# Designing a nanobody against Listeria CheY

The target is the chemotaxis protein CheY from Listeria monocytogenes serovar 1/2a.

Target sequence: MLKLLIVDDAMFMRTMIKNIVKDSDFEVVAEAENGLEAVKKYDEVKPDIVTLDITMPEMDGLEALAQIMAKDPSAKVIMCSAMGQQGMVVDAIKKGAKDFIVKPFQADRVLEALEKAAK

Starting nanobody, numbered sequentially along the chain: QVQLQESGGGLVQAGGSLRLSCTTSGFSSGNIITSWFRQAPGEEREFVGAIIDIIDTTDYADSVKGRFTISRDNAKNTFYLQMNSLKTEDTAVYYCAKDSPDGTGWEPEDYAYWGQGTQVTVSS

Backbone model:
């Protein structure tokens, strides 16, 4: 089982991802509601992969991504957003994100992104 | 040694088609946008379209949407601009460009590397 950290300030969105991965090779080992909590839990749990929403209170996802990658350059992070501007996508990929998915989530796309990033 | 080289420009009648090529070499993982710009005499460089490497996402200026398509051939390190339904207003020198390591947008300032350009002339 691959360890998954889910980061999103909306409980509904975290529940959707948990349901999508329920019968997969991914086990949700932690959740976070903001960027500061995401960085802390990354260190505590050492997940194999992270799904990380961009728009969150306190510390946004792009800043959290940058901090995680600075501490662990091998981190595997997939960014999520309700709407992706091309510059936002570019910024995330340049900061080290493995993929970028847009809400509303499609189960096949989420699983494909997780499986590709975990390799 | 980073290199960009355009080819495929020429003279074409309005309504016609032309395919430009941009061969790239020496780029690192930090250079992930390939864009086409164009410049008519006396004008500033105008964004035409971009492709974001790895995820193959494209974007286009409104003036060319539906007529121009960017694609790539990774085996040849080549990006293409397929131009259909050409208009006299499309007459310009066309440049391919690669982003700077910190560039994230579609403005000329986001690009550190430029080809020499290839002339496209659309006659009425």
């Amino acid at each position: 089982m691959l360890k998954l950290l889910i980061v999103d300030d909306a409980m509904f969105m975290r529940t959707m991802i948990k349901n999508i991965v329920k019968d997969s090779d991914f086990e949700v080992v932690a959740e976070a509601e903001n960027g500061l909590e995401a960085v802390k839990k990354y260190d505590e749990v050492k997940p194999d992969i992270v799904t990380l929403d961009i728009t969150m209170p306190e510390m946004d996802g792009l800043e959290a991504l940058a901090q995680i990658m600075a501490k662990d350059p091998s981190a595997k992070v997939i960014m999520c957003s309700a709407m992706g501007q091309q510059g936002m996508v570019v910024d995330a990929i340049k900061k080290g994100a493995k993929d970028f998915i847009v809400k509303p989530f499609q189960a096949d796309r989420v699983l494909e992104a997780l499986e590709k990033a975990a390799k | 040694q980073v290199q960009l080289q355009e080819s495929g420009g020429g003279l074409v009648q309005a309504g016609g088609s032309l395919r430009l090529s941009c061969t790239t070499s020496g780029f690192s993982s930090g250079n992930i946008i390939t864009s086409w710009f164009r410049q008519a005499p006396g004008e500033e460089r105008e964004f035409v379209g971009a492709i974001i490497d790895i995820i193959d996402t494209t974007d286009y200026a409104d003036s060319v949407k539906g007529r121009f398509t960017i694609s790539r051939d990774n085996a040849k390190n080549t990006f293409y601009l397929q131009m259909n339904s050409l208009k006299t207003e499309d007459t310009a020198v066309y440049y391919c460009a690669k982003d700077s390591p910190d560039g994230t947008g579609w403005e000329p300032e986001d690009y550190a590397y430029w080809g020499q350009g290839t002339q496209v002339t659309v006659s009425s």

All structures and binding changes here are computed predictions, unconfirmed by measurement.

## Step 1: I54→R, T104→V

If the binder receives I54→R and T104→V, it is predicted to bind about as strongly as before. Originally, I54 in CDR2 grazes target I93, and T104 in CDR3 rests on target V90. The variant cannot be placed reliably, so its contacts offer no explanation. The starting design remains the reference, the best design so far.

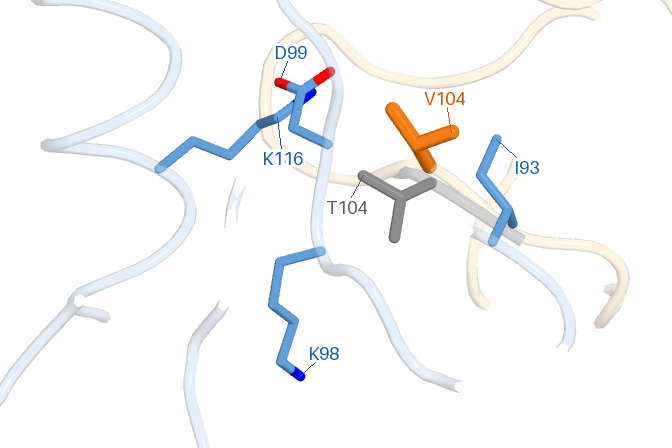
T104→V near target I93, K98, D99 and K116, with the old binder laid onto the new pose (old side chain gray, new orange, target blue). Each close-up shows one of several predicted models, with close polar atoms joined by dashes; the text follows the consensus of the predictions, so the two can differ.

## Step 2: I33→M, D99→Q

The predicted consequence of I33→M and D99→Q is weakened binding. In the reference, I33 in CDR1 lies against target V90, and binder D99 in CDR3 forms a salt bridge with target K94. Neutral glutamine cannot keep that charge pairing. This is a plausible cost, but the new pose is uncertain and methionine may contribute. Neither replacement is kept.

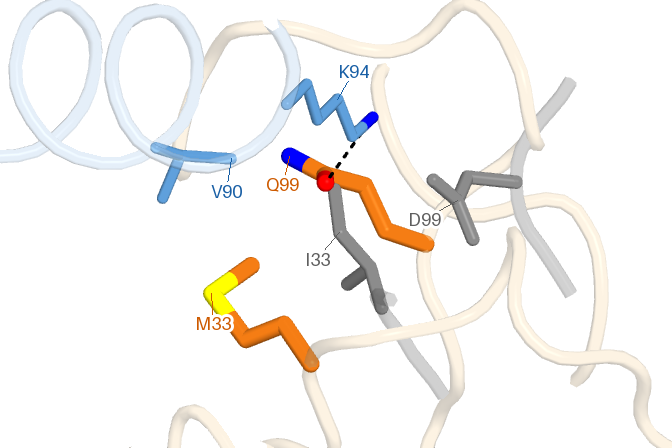
D99→Q and I33→M with target V90 and K94.

## Step 3: I33→Y, P101→Y, D102→Q

With I33→Y, P101→Y and D102→Q, modelled binding is probably looser than in the reference. Tyrosine adds bulk where I33 meets target V90, while P101 and D102 in CDR3 originally only brush target K94. Without a dependable pose, the cause stays open. The reference stands.

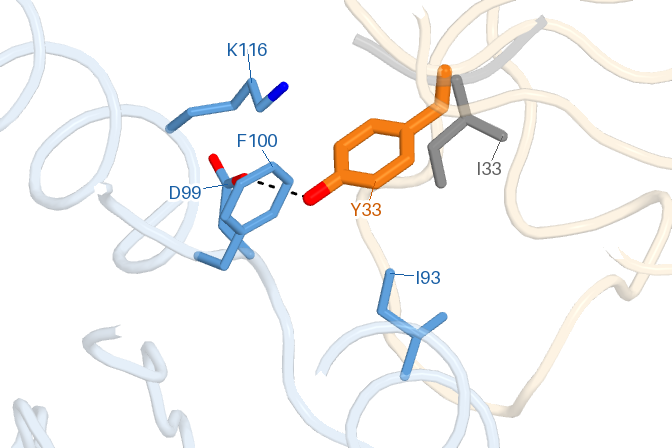
I33→Y with target I93, D99, F100 and K116, the old binder laid onto the new pose.

## Step 4: I33→F, I55→R, T104→V

It would seem that I33→F, I55→R and T104→V leave predicted affinity about where it was. Binder I33 and T104 originally contact target V90, and I55 in CDR2 skims target V89 and D99. The new contacts are unresolved, but the result cautions against blaming step 3 simply on a ring at position 33. Nothing is carried forward.

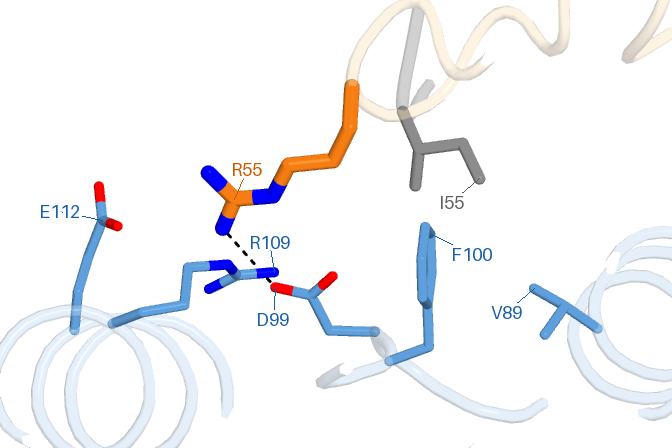
I55→R with target V89, D99, F100, R109 and E112.

## Step 5: I54→R, T57→Y, T104→V

If the binder takes I54→R, T57→Y and T104→V, it is expected to bind more strongly. The pose shifts. T57 in CDR2 has no stable partner, whereas Y57 reaches target Q86 and F100. Binder V104 keeps the contact with target V90 and adds D91, and R54 lightly touches target I93 and K116.

This variant differs from step 1 only by T57→Y, so tyrosine makes the difference in this background, presumably because its ring spans a gap that threonine cannot. All three replacements enter the new reference.

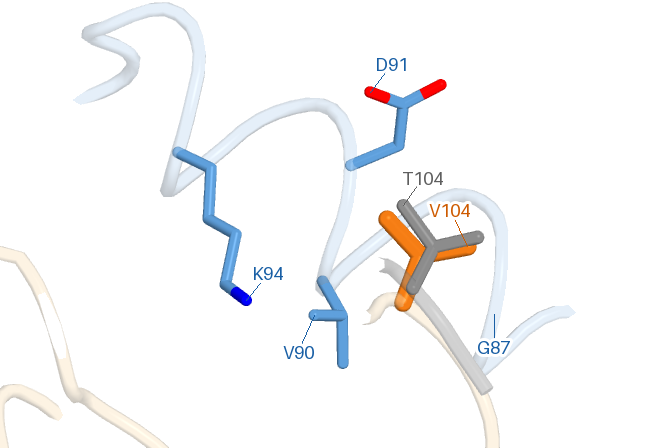
T104→V with target G87, V90, D91 and K94.

## Step 6: S28→I, I33→V

The computed consequence of S28→I and I33→V, both in CDR1, is strengthened binding. Position 28 has no lasting target contact before or after, and V33 sits on target V90 as isoleucine does. Elsewhere, binder I52 and Y57 gain contact with target V89, while I55 leaves target F100.

The shorter valine may let CDR2 settle against the target helix, although its effect cannot be separated from that of I28. Both join the reference.

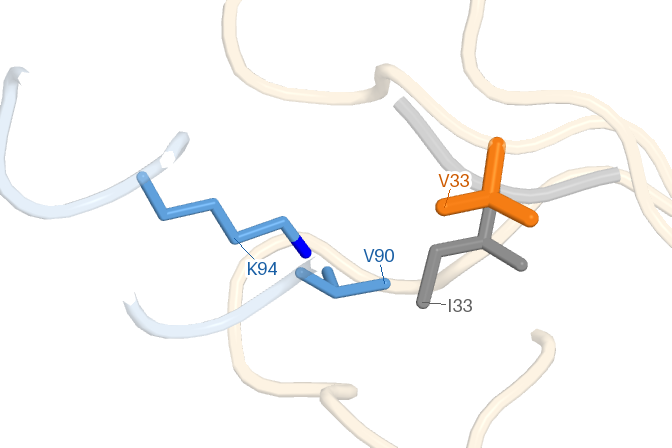
I33→V with target V90 and K94.

## Step 7: V104→S, E107→A

With V104→S and E107→A in CDR3, binding is predicted to be looser than in the reference. V104 lies against target D91, whereas serine meets G87 and V90. Binder position 107 stays off the interface.

Binder I52 and Y57 lose target V89. New contacts apparently fail to compensate, even a hydrogen bond from R54 to the backbone of target I93 and a salt bridge from D56 to target K116. Both replacements are dropped.

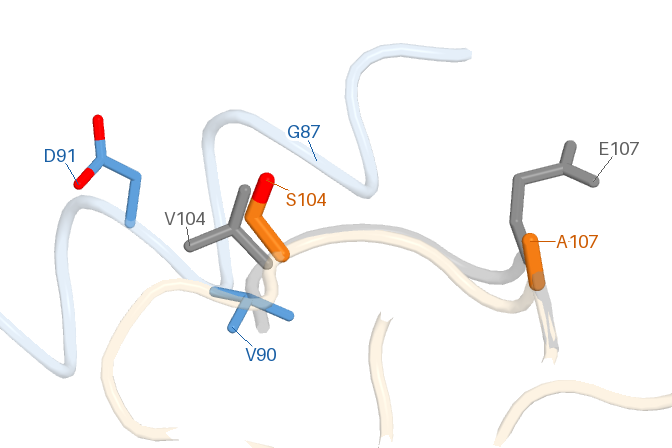
V104→S and E107→A with target G87, V90 and D91.

## Step 8: N31→S, D53→W, D56→G

It would seem that N31→S, D53→W and D56→G leave predicted affinity slightly higher. Position 31 in CDR1 and position 53 in CDR2 have no consistent target partner in either design. Binder D56, however, sits near the similarly negative target E112, and glycine removes that charge without adding a contact.

Relief of repulsion is a reasonable inference, though no replacement is tested alone. This variant becomes the reference.

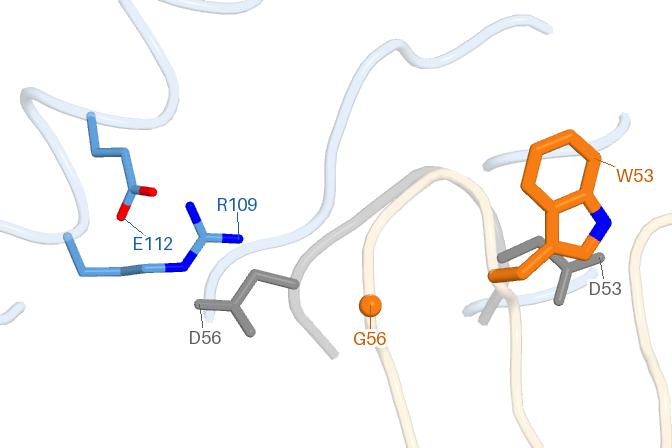
D56→G and D53→W with target R109 and E112.

## Step 9: P101→Y, V104→N

If the binder receives P101→Y and V104→N, it is predicted to bind far less strongly. In the reference, P101 makes a backbone hydrogen bond with target K94, which tyrosine merely grazes. N104 touches target V90 and D91, putting a polar amide beside a hydrophobic side chain.

Binder I32 also loses target V90, and I52 and Y57 lose V89, while I55 and Y57 pick up target F100. The lost hydrogen bond and disturbed packing may both matter. The reference is unchanged.

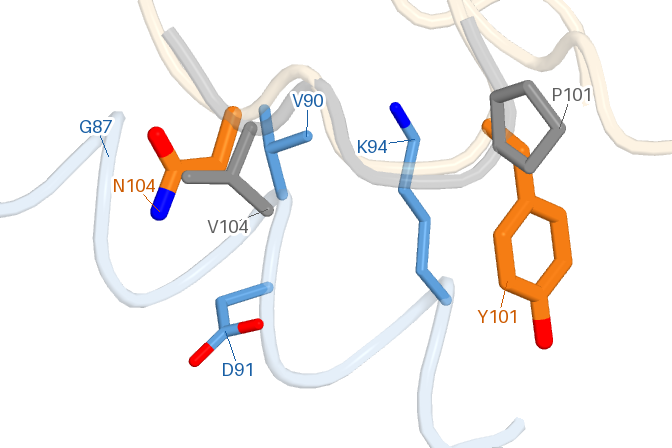
V104→N and P101→Y with target G87, V90, D91 and K94.

## Step 10: V33→I, Y57→L, V104→T

The expected consequence of V33→I, Y57→L and V104→T is greatly weakened binding. I33 still meets target V90, and T104 contacts both V90 and D91, but L57 lies on target F100 in place of tyrosine's V89. Binder I52 also loses target V89, I55 loses target I93, and P101 loses its hydrogen bond to target K94.

These replacements undo parts of two earlier gains, and together they appear to loosen the hold on the helix. None is retained.

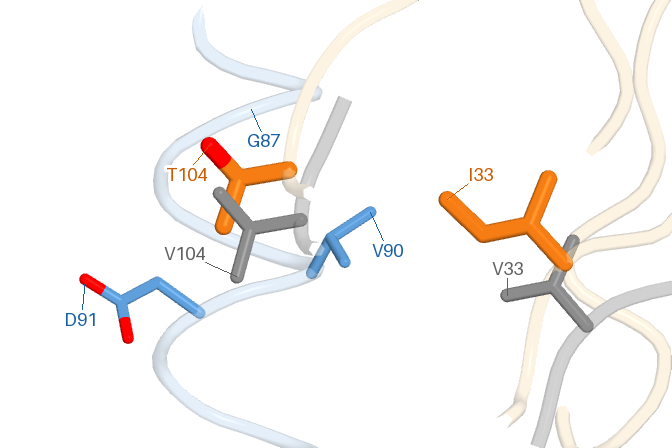
V104→T and V33→I with target G87, V90 and D91.

## Step 11: I32→L, V104→F, W106→K

With I32→L, V104→F and W106→K, modelled binding is far looser than in the reference. There, I32 in CDR1 spans target V90, I93 and K94, V104 meets target D91, and W106 in CDR3 covers target V90.

No reliable pose emerges. Altered branching, extra bulk and a charge in place of an aromatic ring could each spoil the fit, but their shares are unknown. The variant is set aside.

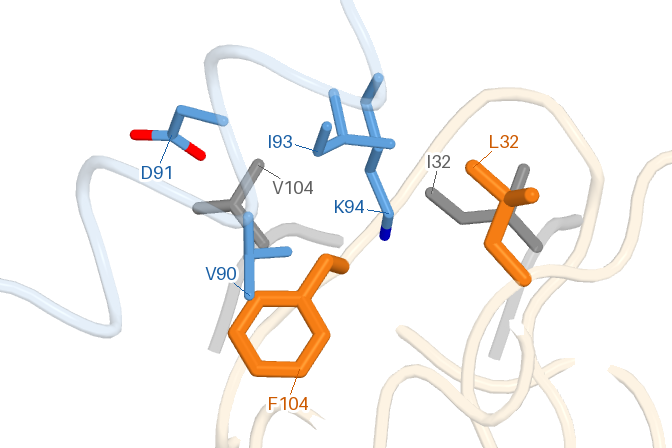
I32→L and V104→F with target V90, D91, I93 and K94.

## Step 12: G30→D, P101→K

It would seem that G30→D and P101→K leave computed affinity roughly unchanged. Position 30 in CDR1 gives up only a faint touch on target K94, and K101 preserves the backbone hydrogen bond to it. A backbone interaction can survive a very different side chain, which may explain the contrast with tyrosine in step 9. The reference stays as it is.

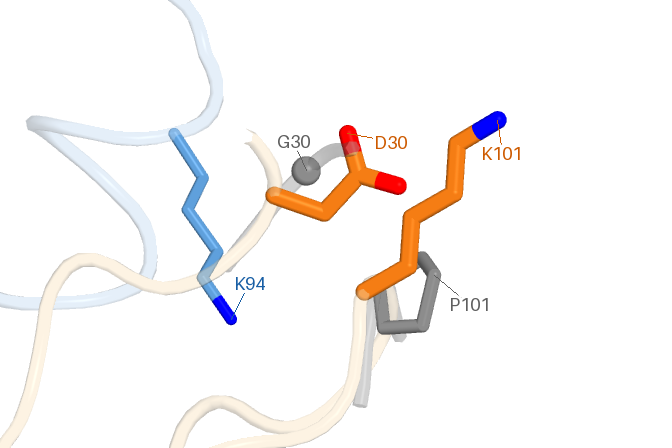
P101→K and G30→D with target K94.

## Step 13: S31→N, R54→T, V104→S

If the binder takes S31→N, R54→T and V104→S, it is expected to bind less strongly. Position 31 remains out of contact, and T54 brushes target I93, where R54 by now has no stable partner. S104 keeps valine's contact with target D91.

Yet binder I52 loses target V89 and V90, and Y57 trades target V89 for F100. Both variants carrying S104 thus lose V89, which casts suspicion on serine without isolating it. These replacements are discarded.

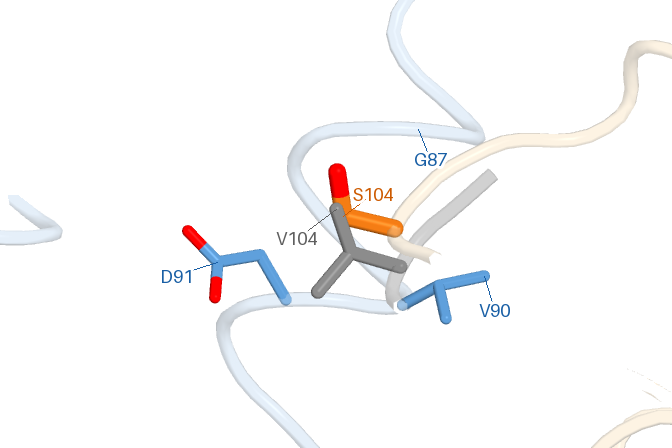
V104→S with target G87, V90 and D91.

## Step 14: I32→W, V33→N, I55→E

The predicted consequence of I32→W, V33→N and I55→E is much weaker binding. In the reference, these aliphatic residues together cover target V90, I93 and K94. Their replacements are respectively bulky, polar and charged, and so plausibly suit this largely hydrophobic patch poorly. The pose is too uncertain to check that reading, and the reference is retained.

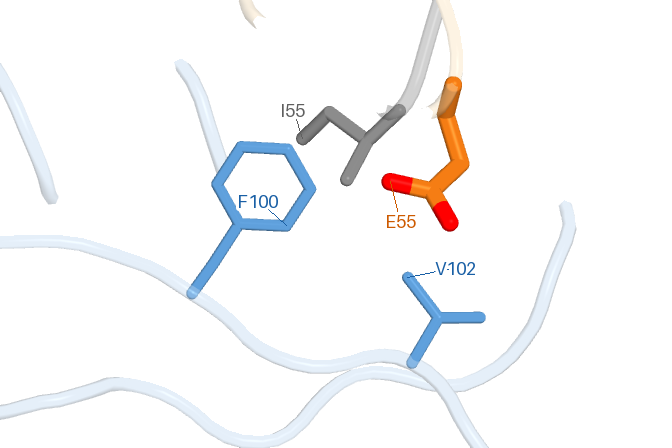
I55→E with target F100 and V102, the old binder laid onto the new pose.

## Step 15: G30→S, G56→D

With G30→S and G56→D, computed binding is looser than in the reference. Serine grazes target K94 just as glycine does, and position 56 has no steady partner either way. Binder Y57 moves from target V89 to F100, while I52 gains target I93 and I55 gains a backbone hydrogen bond with target K116.

The result agrees with step 8 in favoring G56, but D56 shows no close approach to target E112 here, so repulsion is not a sufficient explanation. Losing glycine's backbone freedom at either site may matter. Neither replacement is kept.

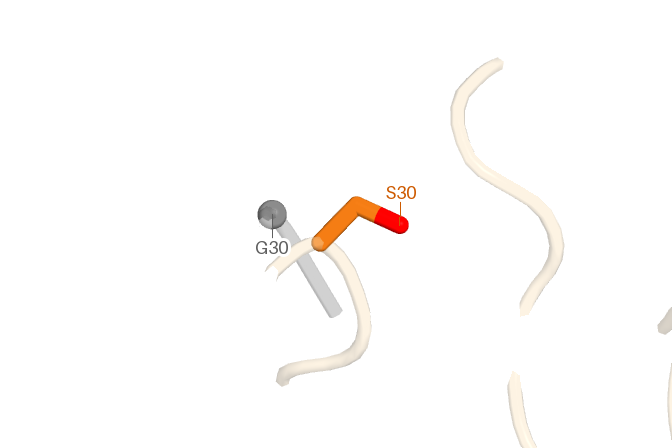
G30→S, with no target residue near enough to draw.

## Step 16: I28→T, D102→E, V104→I

It would seem that I28→T, D102→E and V104→I leave predicted affinity lower. Position 28 stays off the target, and position 102 still only skims target K94. I104 adds target V90 to its D91 contact, but binder I32 loses target V90, I93 and K94, despite some gains in CDR2.

The larger isoleucine may displace I32 from the helix, though the other replacements could contribute. The reference stands.

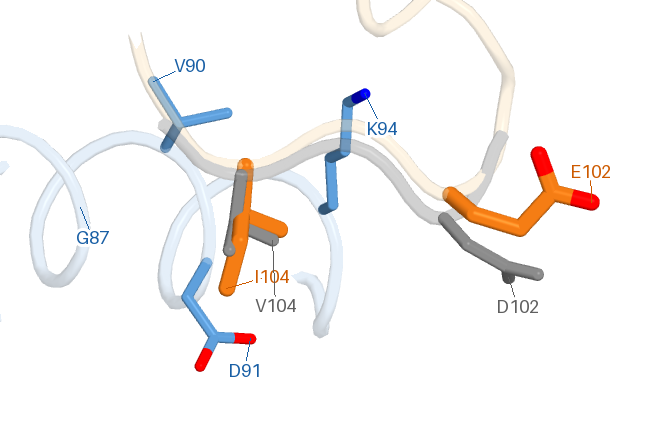
V104→I and D102→E with target G87, V90, D91 and K94.

## The resulting design

The best design is the reference from step 8, carrying S28→I, N31→S, I33→V, D53→W, I54→R, D56→G, T57→Y and T104→V. It is predicted to bind far better than the start, with moderate confidence in the modelled interface.

Final sequence: QVQLQESGGGLVQAGGSLRLSCTTSGFISGSIVTSWFRQAPGEEREFVGAIIWRIGYTDYADSVKGRFTISRDNAKNTFYLQMNSLKTEDTAVYYCAKDSPDGVGWEPEDYAYWGQGTQVTVSS

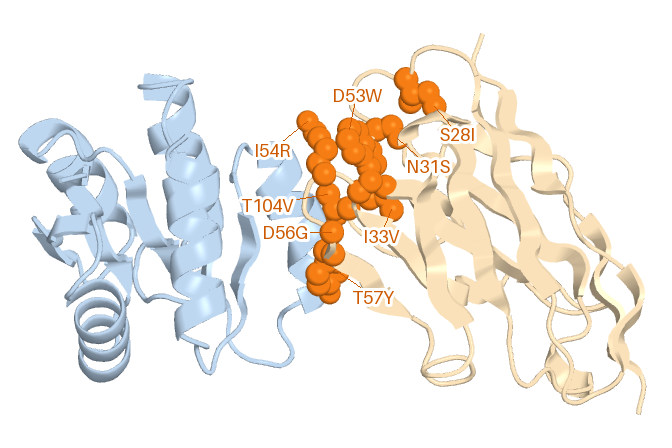
The final complex, with the target pale blue, the binder pale orange and side chains that differ from the start as orange spheres.

## What this target wants from a binder

The predictions favor hydrophobic cover for target V89, V90 and I93 on the helix. Binder I32, V33, I52 and I55 supply aliphatic side chains, and W106 adds a ring over V90. Tyrosine at binder position 57 has the clearest individual support, and its contact with target V89 repeatedly disappears in variants predicted to be weaker.

Target K94 is the polar anchor, forming a salt bridge with the acidic binder D99 and backbone hydrogen bonds with binder S100, P101 and G103. At binder position 104, the predictions favor compact, nonpolar valine: every variant that replaces it fares worse, though always alongside other replacements. Glycine at 56 is a more tentative preference.

The predictions argue against neutralizing binder D99, putting polar or larger side chains at 104, and combining bulk and charge over the hydrophobic patch. They also disfavor designs that gain contacts at target F100 or K116 while giving up their hold on the helix.